# Designing an antibody Fv against a RelE/ParE family toxin

The target was a bacterial RelE/ParE family toxin from a type II toxin-antitoxin system.

Target sequence: MYKIKILSRAIDSITSIVDYIAKDNLFYANQVQDYIYKSIRLLEEYPFIGPELDKKYRSIVESKYKFKIVYRISGKTVFIVGIYREQKSWK

Starting Fv, numbered sequentially along each chain: VH: DVQLVESGGGLVQPGGSRKLSCAASGFTFSKFSMHWVRQAPEKGLEWVAYIGNYGIQIYYADTVKGRFTISRDNPKNTLFLQMTSLRSEDTAMYYCARFVNDPDKGESAMDVWGAGTTVTVSS VL: DIQLTQSPASLAVSLGQRVTISCRASESVSDGGFSFLQWYQQKPGQPPKLLIYAASNRYSGVPARFSGSGSGTDFSLNIHPVEEDDIAMYFCQQTLKIPLTFGGGTKLEIK

Predicted starting complex, target first:
């Protein structure tokens, strides 16, 4: 099993996404956060499941809300480097 | 036996500081977001602060923003509320509460509460 | 902020009667097919206990004589038949938006 390390930039991205949603619906903000973390946890077992973006980075897309999770692998550790929205509106 | 136990209350002077603790047992603490809720004597309930299970999302009531700091130590199963610049209107029973966010049941609720700890702000 | 107005503020009923407590929200607390409205019971000297979540779902271990209904801005807690053990304060709560807010409470007494 690989270790997961979420870098501070990725934590800030998750916080920004979740806080934006929480202005309107705390329940859905918590659901989005849970799906992002569940997708990140998959990388403990399947670190190479995400297609390569380049020589260094890979990405996966969270299946329900379509957030892109960008990561790199170094040794037995997966470093989560960024979380991005594919769309700007929630509708 | 799921349990929350608050401590750290007591008498404090206006402008003083107090740190409350909430010890959790009988469940996986790191899987739950947590709240502080207070109740002034013979009054209703007032939500005070929220902290997500990873310690990332943090929200405060306007009445305490800038004066209170919520935090958690997941390895020690402990929730904290650091209170500063205390005022007489902060006198209350302070409860910690476990928050459930279950999409299958539509549950979004404070399902387990501690017995509370009293903070009295008086000269 | 979503304000919750409970009515009545207090009531006294005979054992076995039906009690209905109202909670009105200043704006909808329903979204995405769920109502983010809870009911709590608080007995003297005790912390609140969860009774109802999502407007109408009984929490585990709560007797069937407690039921909740409503959507949008108007919600009710029904207690039937009222038992002596039901002497308490009752609070509604919304968890849709920060800040989380509670109703002012309803005191139930037995005549």
């Amino acid at each position: 099993m690989y270790k997961i390390k979420i870098l501070s930039r990725a934590i800030d991205s998750i916080t920004s996404i979740v806080d934006y949603i929480a202005k309107d619906n705390l329940f859905y903000a918590n659901q989005v956060q849970d799906y992002i973390y569940k997708s990140i946890r998959l990388l403990e077992e399947y670190p190479f499941i995400g297609p390569e973006l380049d020589k260094k980075y890979r990405s996966i897309v969270e299946s329900k809300y379509k957030f892109k999770i960008v990561y790199r692998i170094s040794g037995k550790t997966v470093f989560i480097v960024g979380i991005y929205r594919e769309q700007k509106s929630w509708k | 036996d799921v349990q929350l136990v608050e401590s750290g209350g007591g008498l404090v002077q206006p402008g003083g500081s107090r740190k409350l603790s909430c010890a959790a047992s009988g469940f996986t603490f790191s899987k739950f977001s947590m709240h502080w809720v207070r109740q002034a004597p013979e009054k209703g309930l007032e939500w005070v602060a929220y902290i997500g299970n990873y310690g990332i999302q943090i929200y405060y009531a306007d009445t305490v923003k800038g004066r209170f700091t919520i935090s958690r130590d997941n390895p020690k199963n402990t929730l904290f509320l650091q209170m500063t610049s205390l005022r007489s209107e902060d006198t209350a029973m302070y409860y910690c509460a476990r928050f459930v966010n279950d999409p299958d049941k539509g549950e979004s609720a404070m399902d387990v509460w501690g017995a509370g700890t009293t903070v009295t702000v008086s000269s | 902020d979503i304000q919750l107005t409970q009515s009545p503020a207090s009531l006294a009923v005979s054992l076995g009667q039906r009690v209905t407590i109202s909670c009105r929200a200043s704006e909808s607390v329903s979204d995405g097919g769920f109502s983010f409205l809870q009911w709590y019971q608080q007995k003297p000297g005790q912390p609140p206990k969860l009774l109802i979540y999502a407007a109408s779902n009984r929490y585990s271990g709560v007797p069937a004589r407690f039921s909740g209904s409503g959507s949008g801005t108007d919600f009710s807690l029904n207690i039937h038949p009222v038992e002596e053990d039901d002497i308490a304060m009752y609070f509604c709560q919304q968890t849709l938006k920060i800040p989380l807010t509670f109703g002012g409470g309803t005191k139930l007494e037995i005549k």

Every structure and binding effect described here was predicted by computation, not measured.

## 1. VH p.Glu107Tyr and VL p.Ser35Asn

VH Glu107 in CDR-H3 grazed target Phe27, while VL Ser35 in CDR-L1 had no stable contact. Together, the mutations were predicted to make the Fv bind better, and this candidate became the current lead. Contacts at both positions stayed the same, leaving the gain unexplained.

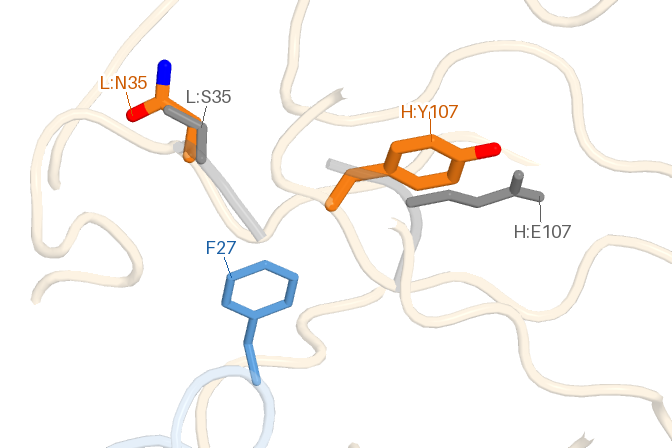
VH p.Glu107Tyr and VL p.Ser35Asn with target Phe27, showing old side chains in gray, new ones in orange and target residues in blue. In every panel, a dashed line is a polar contact in that particular model; the text follows the consensus of the predictions, so the two can differ.

## 2. VH p.Ile56Val and p.Tyr107Asp

VH Ile56 in CDR-H2 lay against target Ile11 and Tyr37, and VH Tyr107 brushed target Phe27. The computed outcome, against the current lead, was a loss. Valine kept only the Ile11 contact, and aspartate still brushed Phe27. Reduced packing or the added charge may have outweighed a new hydrogen bond from VH Asn101 to the Phe27 backbone.

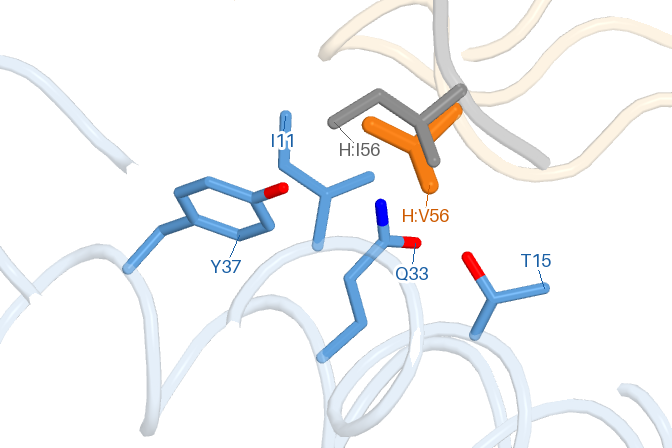
VH p.Ile56Val with target Ile11, Thr15, Gln33 and Tyr37.

## 3. VH p.Gln57Glu and VL p.Gly32Tyr

VH Gln57 in CDR-H2 touched target Val18 and hydrogen-bonded to Gln33; VL Gly32 in CDR-L1 scarcely reached target Tyr28. Next to the current lead, this candidate was expected to bind worse. Glutamate kept both contacts and tyrosine settled against Tyr28, so the cost may have come from placing a charge beside nonpolar Val18.

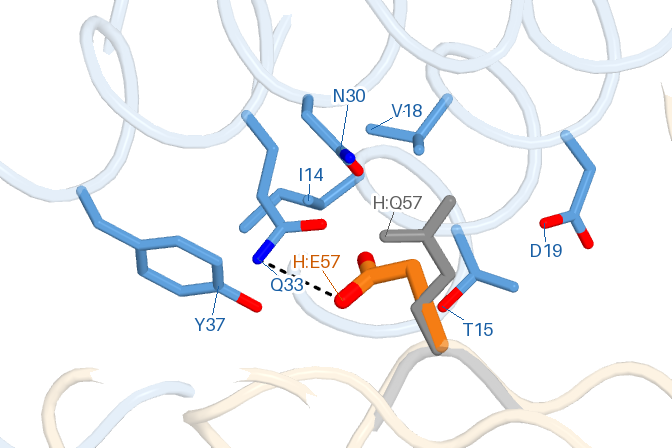
VH p.Gln57Glu with target residues including Val18, Asp19 and Gln33.

## 4. VH p.Asp102Gly and p.Ser108Phe

Both original CDR-H3 residues made glancing contact with target Phe27. Modelled binding was diminished by the pair. Glycine lost touch, while phenylalanine covered target Leu26 and Phe27. VH Phe99 lost its own Leu26 contact, and VH Gln57 its hydrogen bond to target Gln33. The new ring may have crowded its neighbour, or glycine may have loosened the loop.

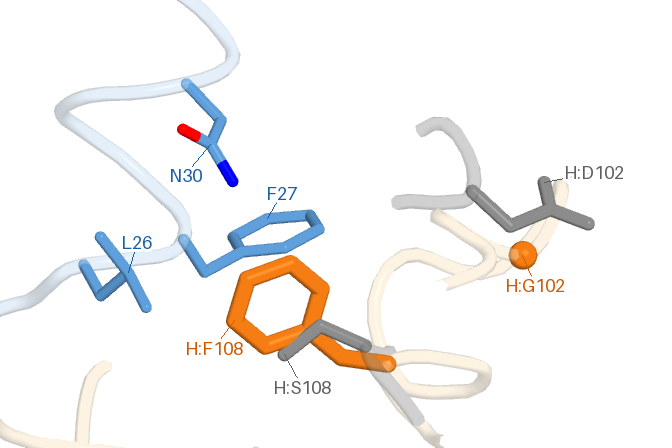
VH p.Ser108Phe and p.Asp102Gly with target Leu26, Phe27 and Asn30.

## 5. VH p.Tyr54Lys

VH Tyr54 in CDR-H2 rested on Tyr37 in a target helix. This mutation made the Fv bind better in the prediction and was carried forward. Lysine retained the contact, although VH Gln57 lost its hydrogen bond to target Gln33. Lysine's methylene groups can lie along an aromatic ring, and its charge perhaps suited nearby target Asp34.

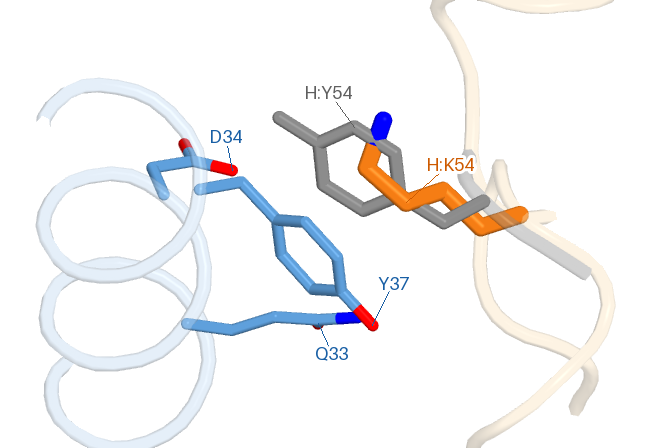
VH p.Tyr54Lys with target Gln33, Asp34 and Tyr37.

## 6. VH p.Asn101Tyr

VH Asn101 in CDR-H3 packed against target Asn30 and hydrogen-bonded to it. Compared with the current lead, the predicted result was a loss. Tyrosine spread over target Phe27, Asn30 and Gln31 and bonded to the Gln31 backbone. The broader contact apparently failed to repay the lost Asn30 hydrogen bond in this setting.

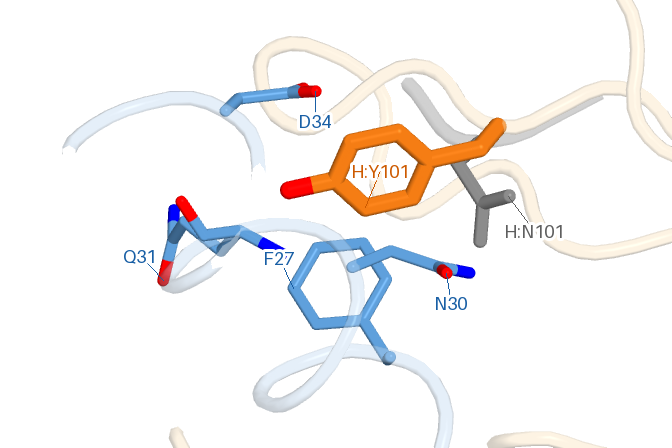
VH p.Asn101Tyr with target Phe27, Asn30, Gln31 and Asp34.

## 7. VH p.Ile56Ser, p.Tyr107Arg and p.Ser108Leu, with VL p.Phe36Leu

VH Ile56 contacted target Ile11. VH Tyr107 and Ser108 skimmed target Phe27, against which VL Phe36 in CDR-L1 packed. Beside the current lead, this candidate was predicted to bind far worse.

Both leucines met Phe27, but serine made only faint contacts and arginine no lasting ones. Despite added packing around target Leu26 and Phe27, VH Tyr59 stopped packing against target Asp19, and VL Leu96 against target Asn25. The interface may have shifted, though no single mutation could be blamed.

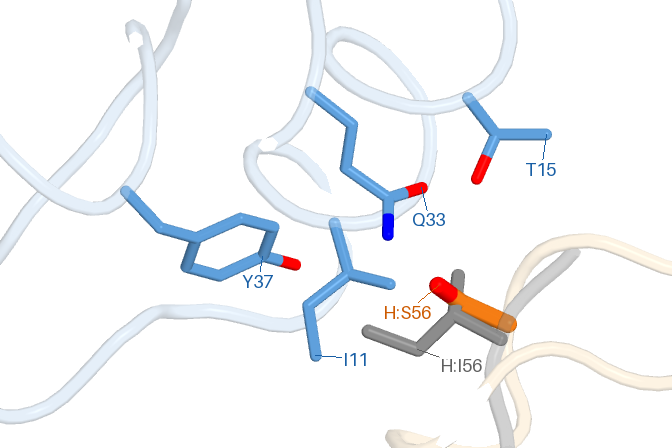
VH p.Ile56Ser with target Ile11, Thr15, Gln33 and Tyr37.

## 8. VH p.Pro103Leu

VH Pro103 in CDR-H3 sat against target Gln31. Computed binding was weakened by its replacement. Leucine reached target Phe27 as well, but VH Asn101 lost its hydrogen bond to target Asn30. Proline restricts the backbone and may have held the loop in a useful shape.

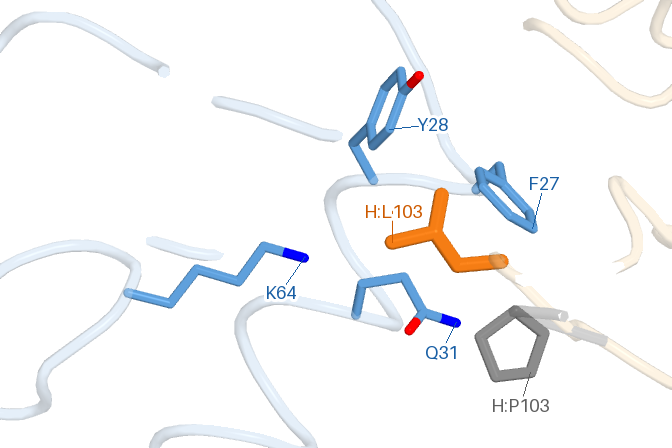
VH p.Pro103Leu with target Phe27, Tyr28, Gln31 and Lys64.

## 9. VH p.Asp102Leu and p.Tyr107Trp

VH Asp102 and Tyr107 each touched target Phe27 only lightly. These mutations were predicted to make the Fv bind far worse. The complex could not be modelled reliably, so no contacts were available to explain the result.

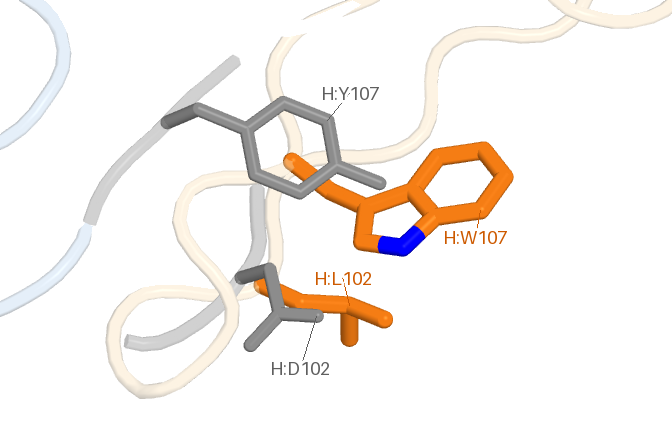
VH p.Tyr107Trp and p.Asp102Leu, with no target residue near enough to be drawn.

## 10. VH p.Lys54Arg and p.Ile56Asn

In CDR-H2, VH Lys54 leaned on target Tyr37 and VH Ile56 on target Ile11. The predicted outcome was a gain over the current lead, and both mutations were kept.

Arginine stayed on Tyr37, close to the like charge of target Arg41, while asparagine only grazed target Ile11, Thr15 and Tyr37. VH Tyr50 gained packing against target Leu26, and VH Asn101 lost its bond to target Asn30. These mixed changes did not clearly explain the gain.

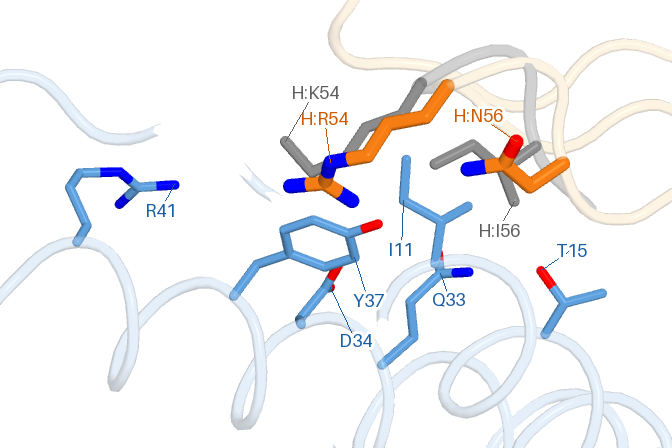
VH p.Ile56Asn and p.Lys54Arg with target residues including Ile11, Thr15, Tyr37 and Arg41.

## 11. VH p.Phe99Tyr and VL p.Leu96Phe

VH Phe99 in CDR-H3 pressed against target Leu26. VL Leu96 in CDR-L3 contacted target Asn25 and shared a backbone hydrogen bond with Leu26. Next to the current lead, this candidate bound far worse in the model.

VL Phe96 preserved both interactions, and VH Asn56 gained a bond to target Thr15. However, VH Tyr99 hardly reached Leu26, and VH Tyr50 lost its packing there. The added hydroxyl was possibly unsuited to this nonpolar patch.

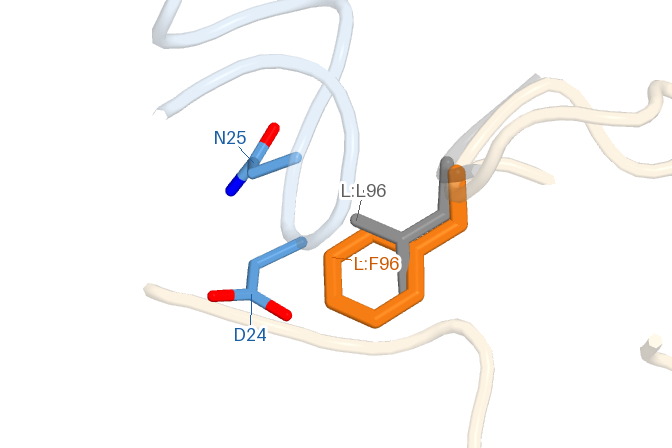
VL p.Leu96Phe with target Asp24 and Asn25.

## 12. VH p.Arg54Tyr and p.Asn101Tyr, with VL p.Phe34Tyr and p.Arg58Leu

VH Arg54 contacted target Tyr37, and VH Asn101 target Phe27 and Asn30. VL Phe34 (CDR-L1) and Arg58 (CDR-L2) had no persistent contacts. Predicted binding was diminished by the set.

VH Tyr54 met target Gln33 and Tyr37. VH Tyr101 hydrogen-bonded to target Asp34 and the Asn30 backbone, and VH Asn56 to target Thr15, while both VL positions remained unengaged. Losing the positive charge at VH 54 may have hurt, consistent with candidate 5.

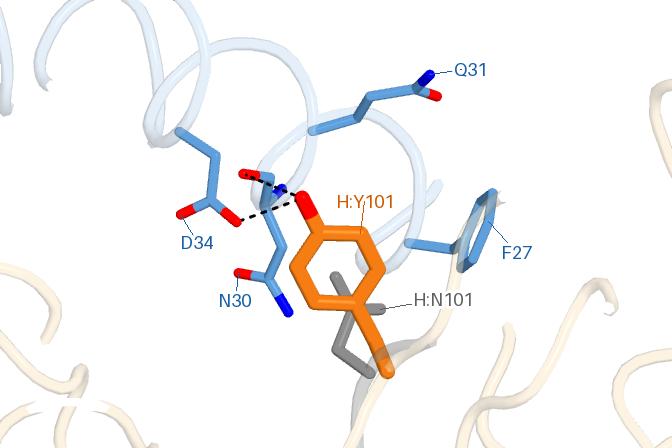
VH p.Asn101Tyr with target Phe27, Asn30, Gln31 and Asp34.

## 13. VH p.Ser33Asn, p.Asn101Tyr, p.Asp102Ser and p.Ser108Ile

VH Ser33 in CDR-H1 had no stable contact. VH Asn101 lay against target Phe27 and Asn30, and VH Asp102 and Ser108 brushed Phe27. The mutations were predicted to make the Fv bind better, and this candidate became the current lead.

VH Asn33 hydrogen-bonded to target Asn30 as VH Tyr50 ceased to. The new tyrosine covered target Phe27, Asn30 and Gln31, isoleucine packed against target Leu26 and Phe27, and serine remained peripheral. Since p.Asn101Tyr alone had been unfavorable, the changed surroundings perhaps accommodated it, but no mutation could be credited individually.

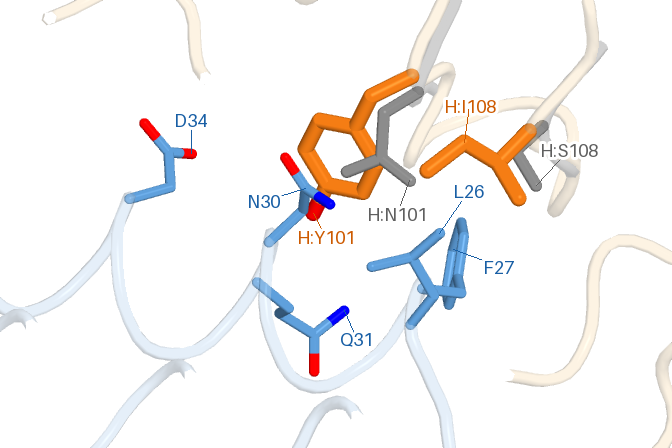
VH p.Asn101Tyr and p.Ser108Ile with target residues including Leu26, Phe27, Asn30 and Gln31.

## 14. VL p.Ile98Val

VL Ile98 in CDR-L3 rested against target Leu26. The computed outcome was essentially a tie, and the current lead was retained. Valine kept the contact, suggesting that isoleucine's extra carbon contributed little.

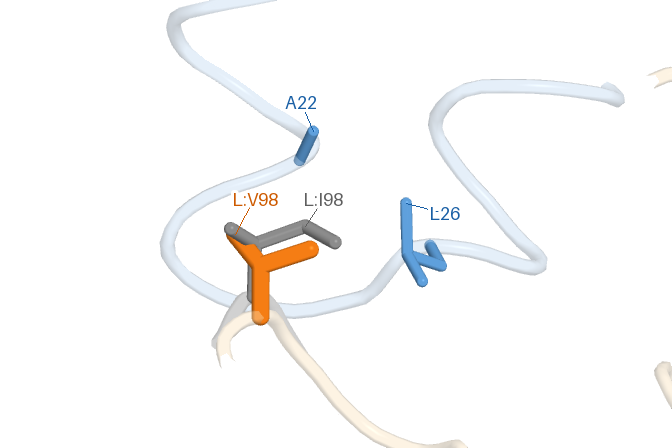
VL p.Ile98Val with target Ala22 and Leu26.

## 15. VH p.Tyr101Val and VL p.Asp31Tyr

VH Tyr101 spanned target Phe27, Asn30 and Gln31. VL Asp31 in CDR-L1 hydrogen-bonded to target Asn25 and formed a salt bridge with target Lys91. Relative to the current lead, this candidate was expected to bind far worse.

Valine gave up Gln31, which VH Pro103 picked up, and VL Tyr31 merely packed against Asn25. Losing both polar interactions probably mattered, although the smaller VH side chain may have contributed.

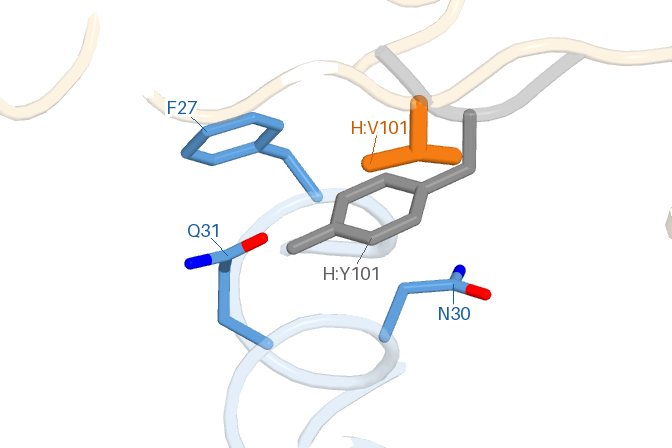
VH p.Tyr101Val with target Phe27, Asn30 and Gln31.

## The final design and what the predictions favored

Candidate 13 was best overall and was predicted to bind far better than the starting Fv. It carried VH p.Ser33Asn, p.Tyr54Arg, p.Ile56Asn, p.Asn101Tyr, p.Asp102Ser, p.Glu107Tyr and p.Ser108Ile, plus VL p.Ser35Asn.

Final sequence: VH: DVQLVESGGGLVQPGGSRKLSCAASGFTFSKFNMHWVRQAPEKGLEWVAYIGNRGNQIYYADTVKGRFTISRDNPKNTLFLQMTSLRSEDTAMYYCARFVYSPDKGYIAMDVWGAGTTVTVSS VL: DIQLTQSPASLAVSLGQRVTISCRASESVSDGGFNFLQWYQQKPGQPPKLLIYAASNRYSGVPARFSGSGSGTDFSLNIHPVEEDDIAMYFCQQTLKIPLTFGGGTKLEIK

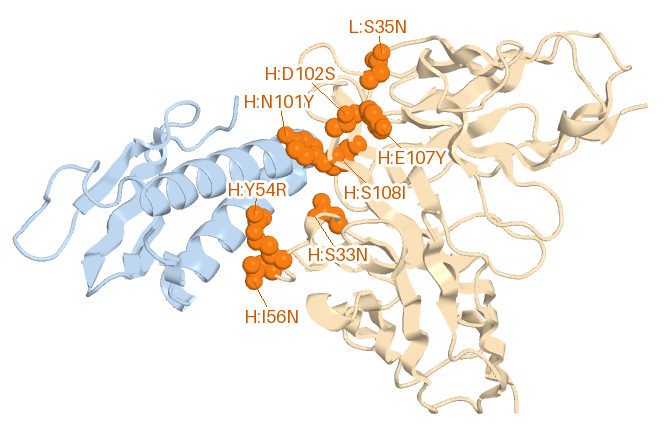
The final complex, with the target in pale blue, the Fv in pale orange and side chains that differ from the start as orange spheres.

The predictions favored hydrophobic side chains around the target's helical Leu26 and Phe27: aromatic rings at VH 50, 99 and 101 and VL 34 and 36, isoleucine at VH 108, and isoleucine or valine at VL 98. Polar partners bordered this patch, with VH Asn33 meeting target Asn30, VH Tyr59 meeting target Asp19, and acidic VL Asp31 meeting target Asn25 and Lys91. VL Leu96 supplied a backbone hydrogen bond, and VL Lys97 lay against target Lys23 and Asp24. Beside target Tyr37, a long basic residue at VH 54 was preferred to tyrosine.

The predictions disfavored leucine in place of VH Pro103, and tyrosine introduced alone at VH 101. Less certainly, because these mutations came with others, they argued against an acid at VH 57, a hydroxyl on VH Phe99 and the removal of VL Asp31. Additional contacts were not enough by themselves, as larger side chains often touched more of the target in candidates whose predicted binding fell.